# Minibinder mutations at a protoporphyrinogen oxidase interface

The target is protoporphyrinogen oxidase from Actinomycetes.

Target sequence: MATICICYGTTDGQTAEVAEYVAAGIRELGHVARVVDLKDPADVALDGVDAVLVGASIHMNSHASYVVNFVKANLTTLRSLPSAFVSVSLSAYGDPARATGYIEQFCAQTGWQPNASIAVAGALRYTRYGVVKRGLMKQVAREKNLSTDTSVDAVYTDWDAVSAFTRDFISKIAVRT

Starting binder: MSPLQQFLSSLSPEEFAEIVEAAKKSDDFSEEELAELYEEAKRRGFKKLLTDLIDAFADRFGV

The two are predicted to dock like this:
């Protein structure tokens, strides 16, 4: 039984859903998962954890600065533990080179080299958007041949890939008491 | 006409491209400001800049 901390930053909630999905998979494997929202500055306790997974969405062509700052502030601990990075972007659907580039940018910016990383497609959360953003994202969706039905959310996340990544990461963690 | 729309409509193509590049590199632009950049690029037929904005928006708002 291992304890894994899943620390995430999200803009529209899709990364939070990815984090909870990862946590559910970890618990199904018989381990403890702690899910932490990095926007809440409540004590992020990494003491006694066996591994850390960081999840972050792309915002403004980069990962959110508060996630970058968290990784920088905890770099020694992250380097001492099995660690993984999950990058969530719309570009991960259909433009994997751009999505990989975001991960490389994050690693260069923080100085962190996680043991594993994955780019995961996000969602068009139309029902959570204001009028201006909904209109803009409809145009993005049209150009990228994605859903333009703004009355419902469109989720592009490959949950099987998330599950496979989770199981692979956990399989490499030494079990501790 | 908003003051921003009036300003944007007065720019040369080169000046407009500089604003688009600034918007791609900064999170200081509001959703409303980004929408005005998009609509002006569309109105003036700046197809390459419009494509650049679409790509930037995809990873700015789509998660």
């Amino acid at each position: 039984m291992a304890t894994i901390c899943i620390c995430y930053g999200t803009t529209d909630g899709q990364t939070a859903e990815v984090a909870e999905y990862v946590a559910a998979g970890i618990r199904e494997l018989g381990h403890v998962a702690r899910v932490v929202d990095l926007k809440d500055p409540a004590d992020v306790a990494l003491d006694g954890v066996d591994a850390v997974l960081v999840g972050a969405s792309i915002h403004m062509n980069s990962h959110a600065s508060y996630v970058v700052n968290f990784v920088k502030a905890n770099l020694t601990t992250l380097r001492s533990l099995p660690s993984a990075f999950v990058s969530v972007s719309l570009s991960a659907y259909g433009d994997p080179a751009r999505a990989t580039g975001y991960i490389e940018q994050f690693c260069a910016q923080t100085g962190w080299q996680p043991n594993a990383s994955i780019a995961v497609a996000g969602a068009l959360r139309y029902t959570r958007y204001g009028v201006v953003k909904r209109g803009l994202m409809k145009q993005v969706a049209r150009e990228k041949n994605l859903s333009t039905d703004t009355s419902v959310d469109a989720v592009y996340t490959d949950w099987d890939a998330v599950s496979a990544f989770t199981r692979d990461f956990i399989s490499k963690i030494a079990v501790r008491t | 006409m908003s003051p921003l729309q009036q300003f944007l409509s007065s720019l040369s193509p080169e000046e407009f491209a500089e604003i688009v590049e600034a918007a791609k590199k900064s999170d200081d632009f509001s959703e409303e400001e980004l929408a005005e950049l998009y609509e002006e690029a569309k109105r003036r037929g700046f197809k390459k800049l419009l494509t650049d904005l679409i790509d930037a928006f995809a990873d700015r708002f789509g998660v």

All structures and binding outcomes here are computed predictions, not measurements.

## Binder helix 4 and its surroundings

Step 1 mutates the binder with D27V, E31R and D59S, which together are predicted to destabilize the complex. The comparison is always with the reference, the best design so far, here the starting binder. Acidic groups are lost from a loop, helix 3 and helix 4, but neither design docks reliably, so contacts offer no explanation.

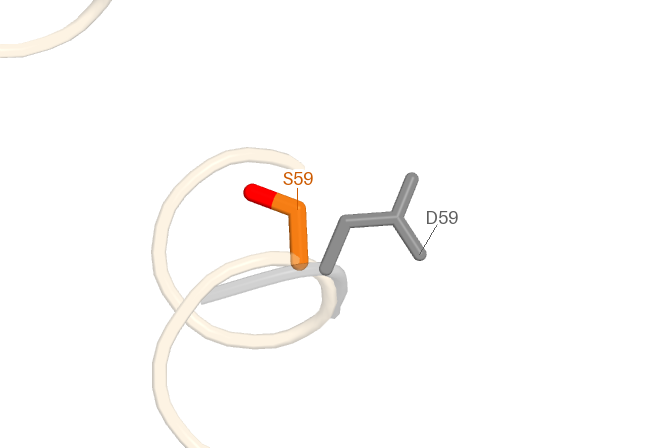
D59S, with the old binder overlaid on the new pose and no target residue near enough to draw; close-ups show old side chains in gray, new ones in orange and target residues in blue. The close-ups each come from a single predicted structure, whose polar contacts are dashed; the discussion ignores those that don't recur across predictions.

In step 2, K24D, A56I and F61L are also predicted to destabilize the complex. They reverse a charge in helix 2 and reshape the nonpolar surface of helix 4. The binding mode remains uncertain, and the mutations are dropped.

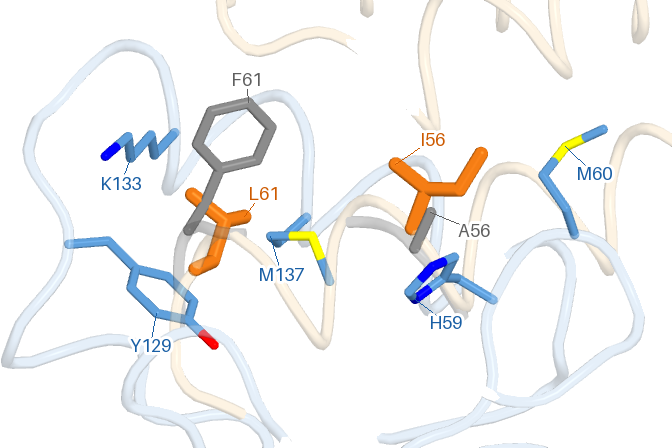
F61L and A56I near target H59, M60, Y129, K133 and M137, with the old binder overlaid on the new pose.

Step 3 combines D27S, A56Q and F61H, and destabilization is again predicted. Helix 4 becomes more polar, with no dependable pose to interpret. The reference stands.

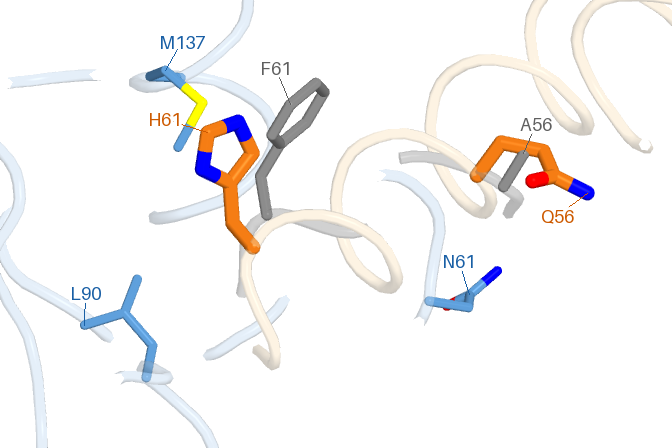
F61H and A56Q near target N61, L90 and M137, with the old binder overlaid on the new pose.

A35E, Y38Q and F61Y, in step 4, are predicted to destabilize the complex. Helix 3 gains a charge and loses a ring, while position 61 gains a hydroxyl. Docking stays unresolved, and none is kept.

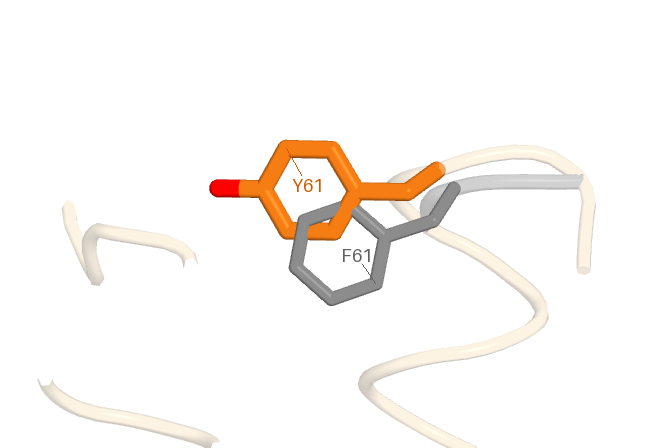
F61Y, with the old binder overlaid on the new pose and no target residue within drawing range.

Step 5 introduces E31D, D55N and V63Q, which are predicted to stabilize the complex greatly. A defined pose appears. Binder D31 rests against target V132, and binder N55 hydrogen-bonds to target K144 and, through its backbone, to R98. The binder's terminal Q63 packs against target V88, S89 and G122, with backbone-mediated hydrogen bonds to T10, Q14, T15 and A123. Unlike valine, glutamine has an amide that can pair with buried backbone groups, which may help anchor the tail. The three mutations share the credit and form the new reference.

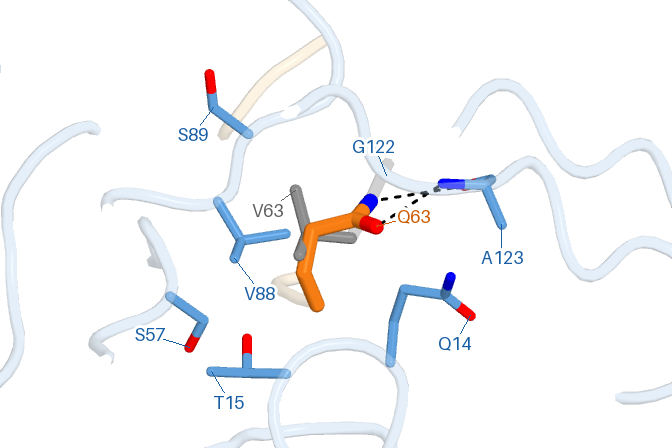
V63Q among target Q14, T15, S57, V88, S89, G122 and A123.

Strong destabilization is predicted for step 6, which makes K25R, T51F and Q63L. In the reference, binder K25 and T51 only graze target M60 and E143, respectively, whereas Q63 is closely engaged. The variant loses its defined pose and is discarded. Removing the terminal amide is a plausible cause, though not an isolated one.

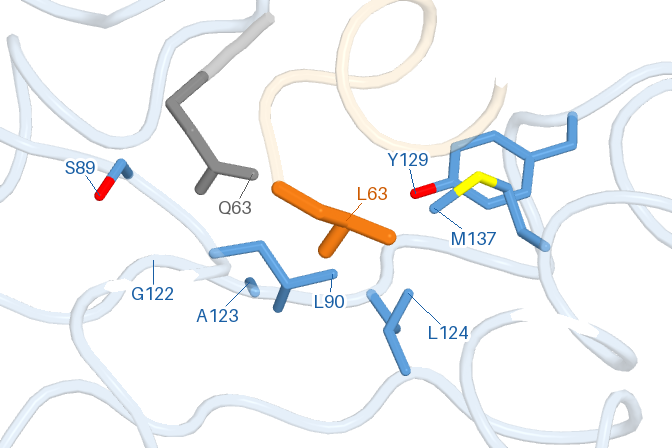
Q63L near target S89, L90, G122, A123, L124, Y129 and M137, with the variant overlaid on the earlier pose.

Step 7, with E32A, R60K and Q63K, is predicted to destabilize the complex. Binder A32 retains little of the glutamate's packing on target V132. Binder K60 packs against target H59 and M60 but lacks the backbone hydrogen bonds that R60 makes there. Binder K63 trades the glutamine's contacts for target T11, S57 and I58, hydrogen-bonding to T11 and the I58 backbone. A charged tip may suit this site less well than an amide. The reference is unchanged.

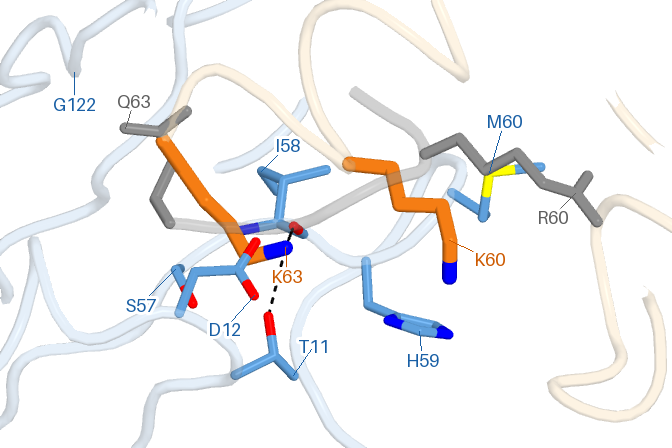
Q63K and R60K beside target T11, D12, S57, I58, H59, M60 and G122.

In step 8, D27Y, D59V and G62H are predicted to destabilize the complex severely. In the reference, binder D27 lies against target M60 and binder G62 skims T11, D12, I58 and H59. Binder D59 forms a salt bridge with target R98 and hydrogen-bonds to S91, Y102 and the backbone of L90 and S91. Valine cannot replace that carboxylate, and histidine may crowd the tail. No reliable pose survives, and the set is rejected.

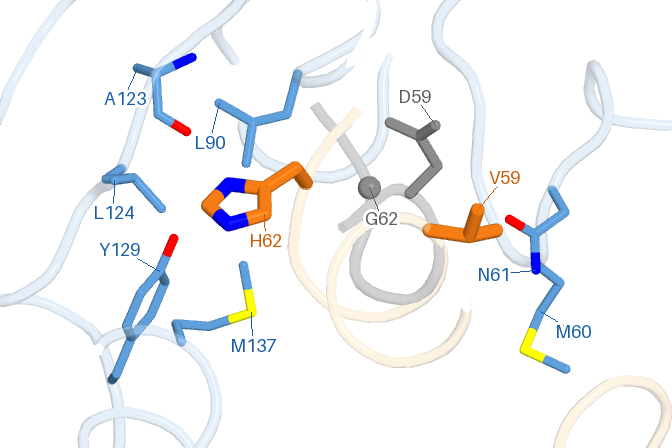
D59V and G62H near target M60, N61, L90, A123, L124, Y129 and M137, with the variant overlaid on the earlier pose.

## The face toward target residues 132–144

Step 9 makes P13L, L50F and I54T, for a large predicted stabilization. Binder position 13, in helix 2, has no consistent target contact before or after. In helix 4, F50 reaches target E143, which L50 does not. The smaller T54 keeps the isoleucine's contacts with target V140 and E143, leaves Q139 and gains K144. Binder Y38 now packs on target L136 and V140, while binder E39 takes over its hydrogen bond to Q139. This suggests a better fit against the target helix, without singling out one mutation. All three are carried forward.

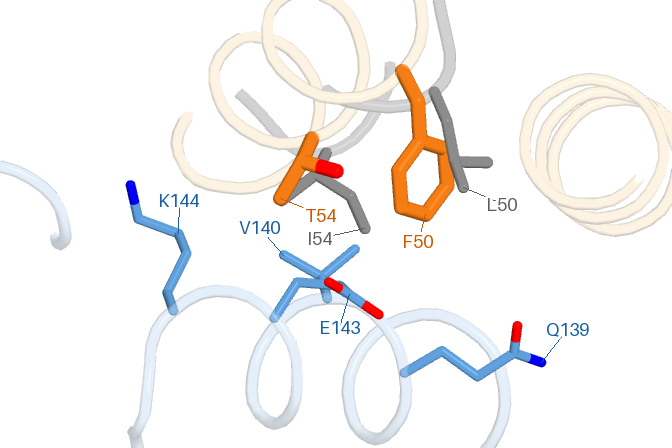
I54T and L50F against target Q139, V140, E143 and K144.

L34Y, E39D and G62Q, in step 10, are predicted to destabilize the complex sharply. In the reference, binder L34 brushes target L136, binder E39 bonds to target Q139 and G62 makes only light contact. Aspartate may be too short for that bond, and the other replacements add bulk. The pose becomes uncertain, so the reference stays.

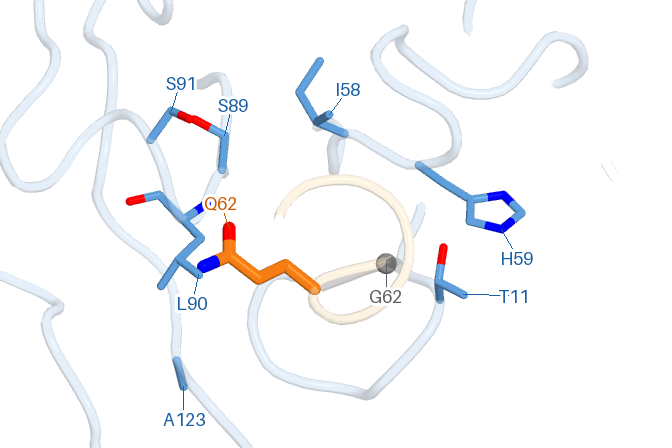
G62Q near target T11, I58, H59, S89, L90, S91 and A123, with the variant overlaid on the earlier pose.

Step 11 alters helix 3 with D31Y, Y38R and E39K, and the prediction is strong destabilization. Binder Y31 adds target K133 to the existing V132 contact. However, binder R38 loses target L136 while keeping Q139 and V140, and binder K39 loses the Q139 hydrogen bond. A charged group probably covers this nonpolar patch less well than a ring, and the added positive charge may be unwelcome near the target's lysines. None is retained.

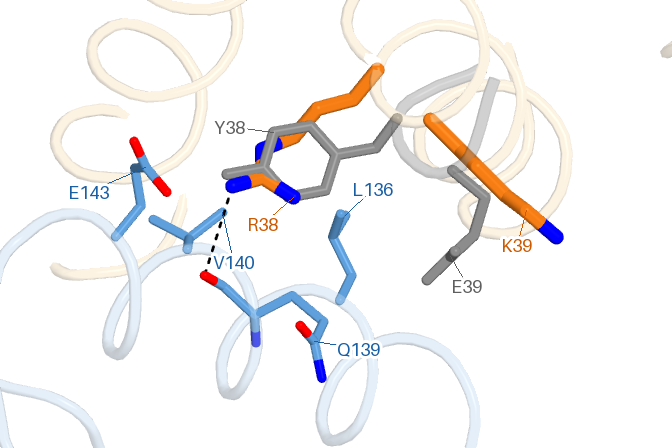
Y38R and E39K facing target L136, Q139, V140 and E143.

In step 12, K24Y, N55S and A58L are predicted to destabilize the complex. Binder Y24, like the lysine, only grazes target M60 and N61. Binder S55 keeps the hydrogen bond to target K144 and packs on R98. Binder L58 extends the alanine's K144 contact to target L90, V140 and L146. The contacts do not explain the loss, and the reference remains.

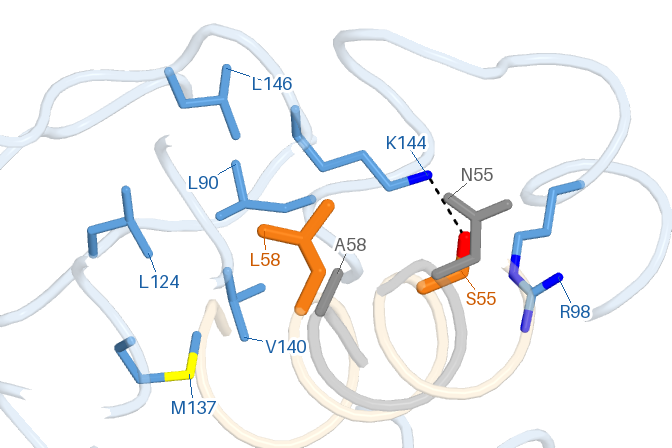
A58L and N55S among target L90, R98, L124, M137, V140, K144 and L146.

## Around the target's H59–N61 loop

Step 13 brings K24Q, A56F and F57L, which are predicted to stabilize the complex. Binder Q24 turns a glancing contact into a hydrogen bond with target N61. Binder F56 gives up the alanine's backbone bond to N61 and packs on target M60, a good partner for an aromatic ring. Binder L57 keeps the phenylalanine's contacts with target L136 and V140. Binder F61 gains a backbone bond to target Y129, while D59 loses its backbone bonds to target M60 and N61. The new contacts may outweigh those lost, and this design becomes the reference.

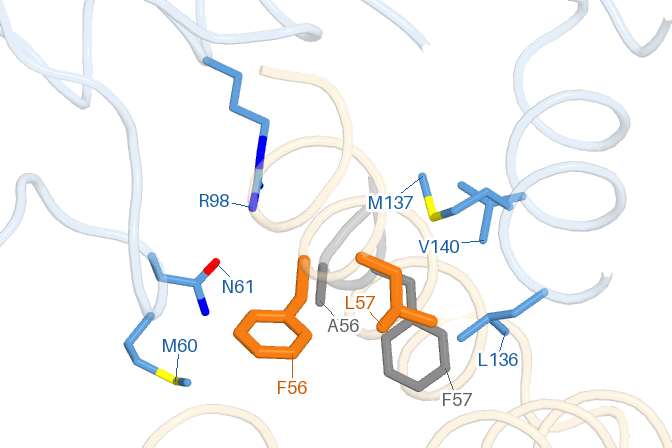
F57L and A56F near target M60, N61, R98, L136, M137 and V140.

For step 14, D31P, F61K and G62L are predicted to destabilize the complex heavily. In the reference, binder D31 packs on target V132 and K133, binder F61 on K133 and M137, and binder G62 pairs with the A123 backbone. The variant no longer docks reliably and is set aside. Lysine may be repelled by target K133, and every replacement of G62 so far accompanies a lost pose, though always alongside other mutations.

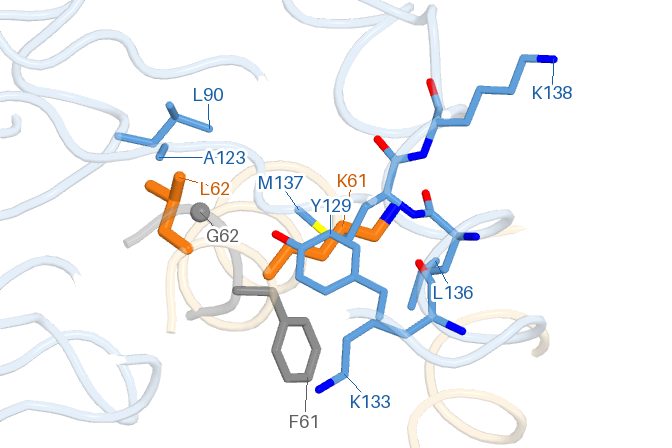
F61K and G62L near target L90, A123, Y129, K133, L136, M137 and K138, with the variant overlaid on the earlier pose.

Step 15 tests S12T, S26K and R44I, with major destabilization predicted. Of the original binder residues, only S26 touches the target, lightly at M60. These contacts do not explain why the pose is lost; an effect on the binder's own fold is possible. The mutations are dropped.

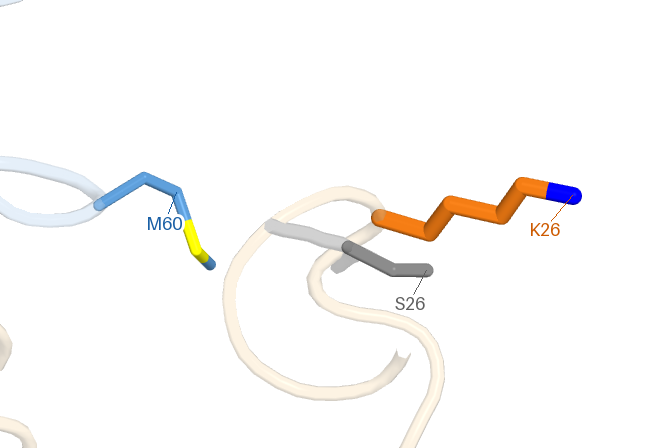
S26K beside target M60, with the variant overlaid on the earlier pose.

Step 16 reverts earlier mutations with Q24K, N55D and L57F, and is predicted to destabilize the complex strongly. Binder K24 loses the bond to target N61, F57 keeps the same partners as leucine, and Q63 loses a hydrogen bond to target S57. Binder D55 still packs on target R98 and converts the K144 hydrogen bond into a salt bridge, which evidently does not rescue the combination. The reference is kept.

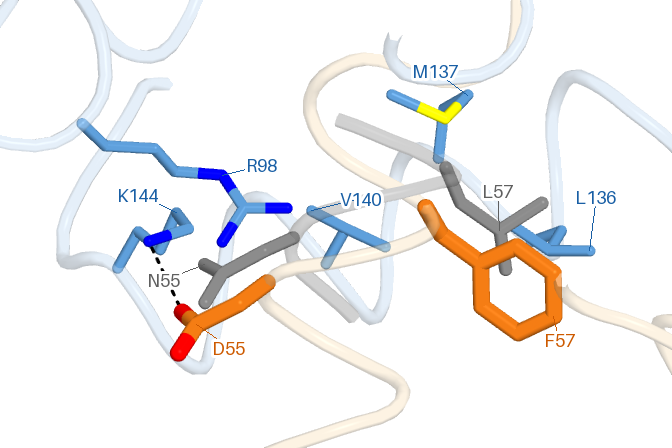
L57F and N55D near target R98, L136, M137, V140 and K144.

## The resulting complex

The best design comes from step 13 and carries P13L, K24Q, E31D, L50F, I54T, D55N, A56F, F57L and V63Q. It has a confidently modelled interface and is predicted to form a far more stable complex than the starting binder.

Final binder: MSPLQQFLSSLSLEEFAEIVEAAQKSDDFSDEELAELYEEAKRRGFKKLFTDLTNFLADRFGQ

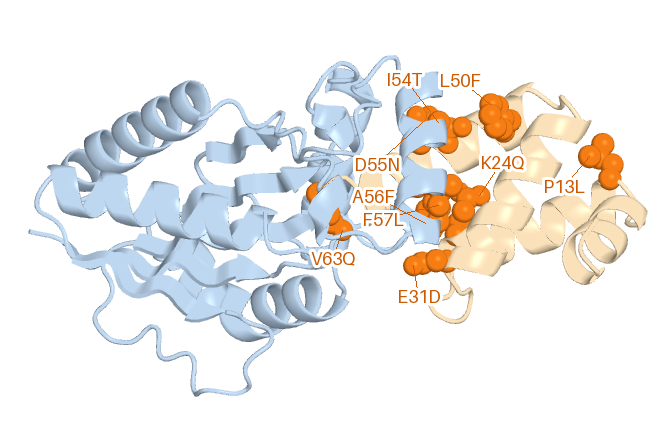
The whole final complex, with the target in pale blue, the binder in pale orange and side chains that differ from the start as orange spheres.

## What this target wants from a binder

The predictions favor a polar anchor at the binder's C-terminal end. Aspartate at 59 engages target R98, S91 and Y102. Glycine at 62 lies against the A123 backbone, and glutamine at 63 bonds to target T11, S57, I58 and A123.

They also favor covering the target's 132–144 helix with binder Y38, F50, L57 and F61, supported by the smaller D31, T54 and A58. Binder E32 packs on target V132, while E39 and a neutral N55 bond to target Q139 and K144. At the target's H59–N61 loop, the favored binder pairs an aromatic F56 with the hydrogen-bonding Q24 and D27.

Combinations to avoid, by these predictions, add bulk at 62, remove the carboxylate at 59 or the amide at 63, or put positive charge at 38, 39 or 61. Extra packing or a new salt bridge does not guarantee a predicted gain. Because mutations always come in groups, each preference at a single position remains an inference.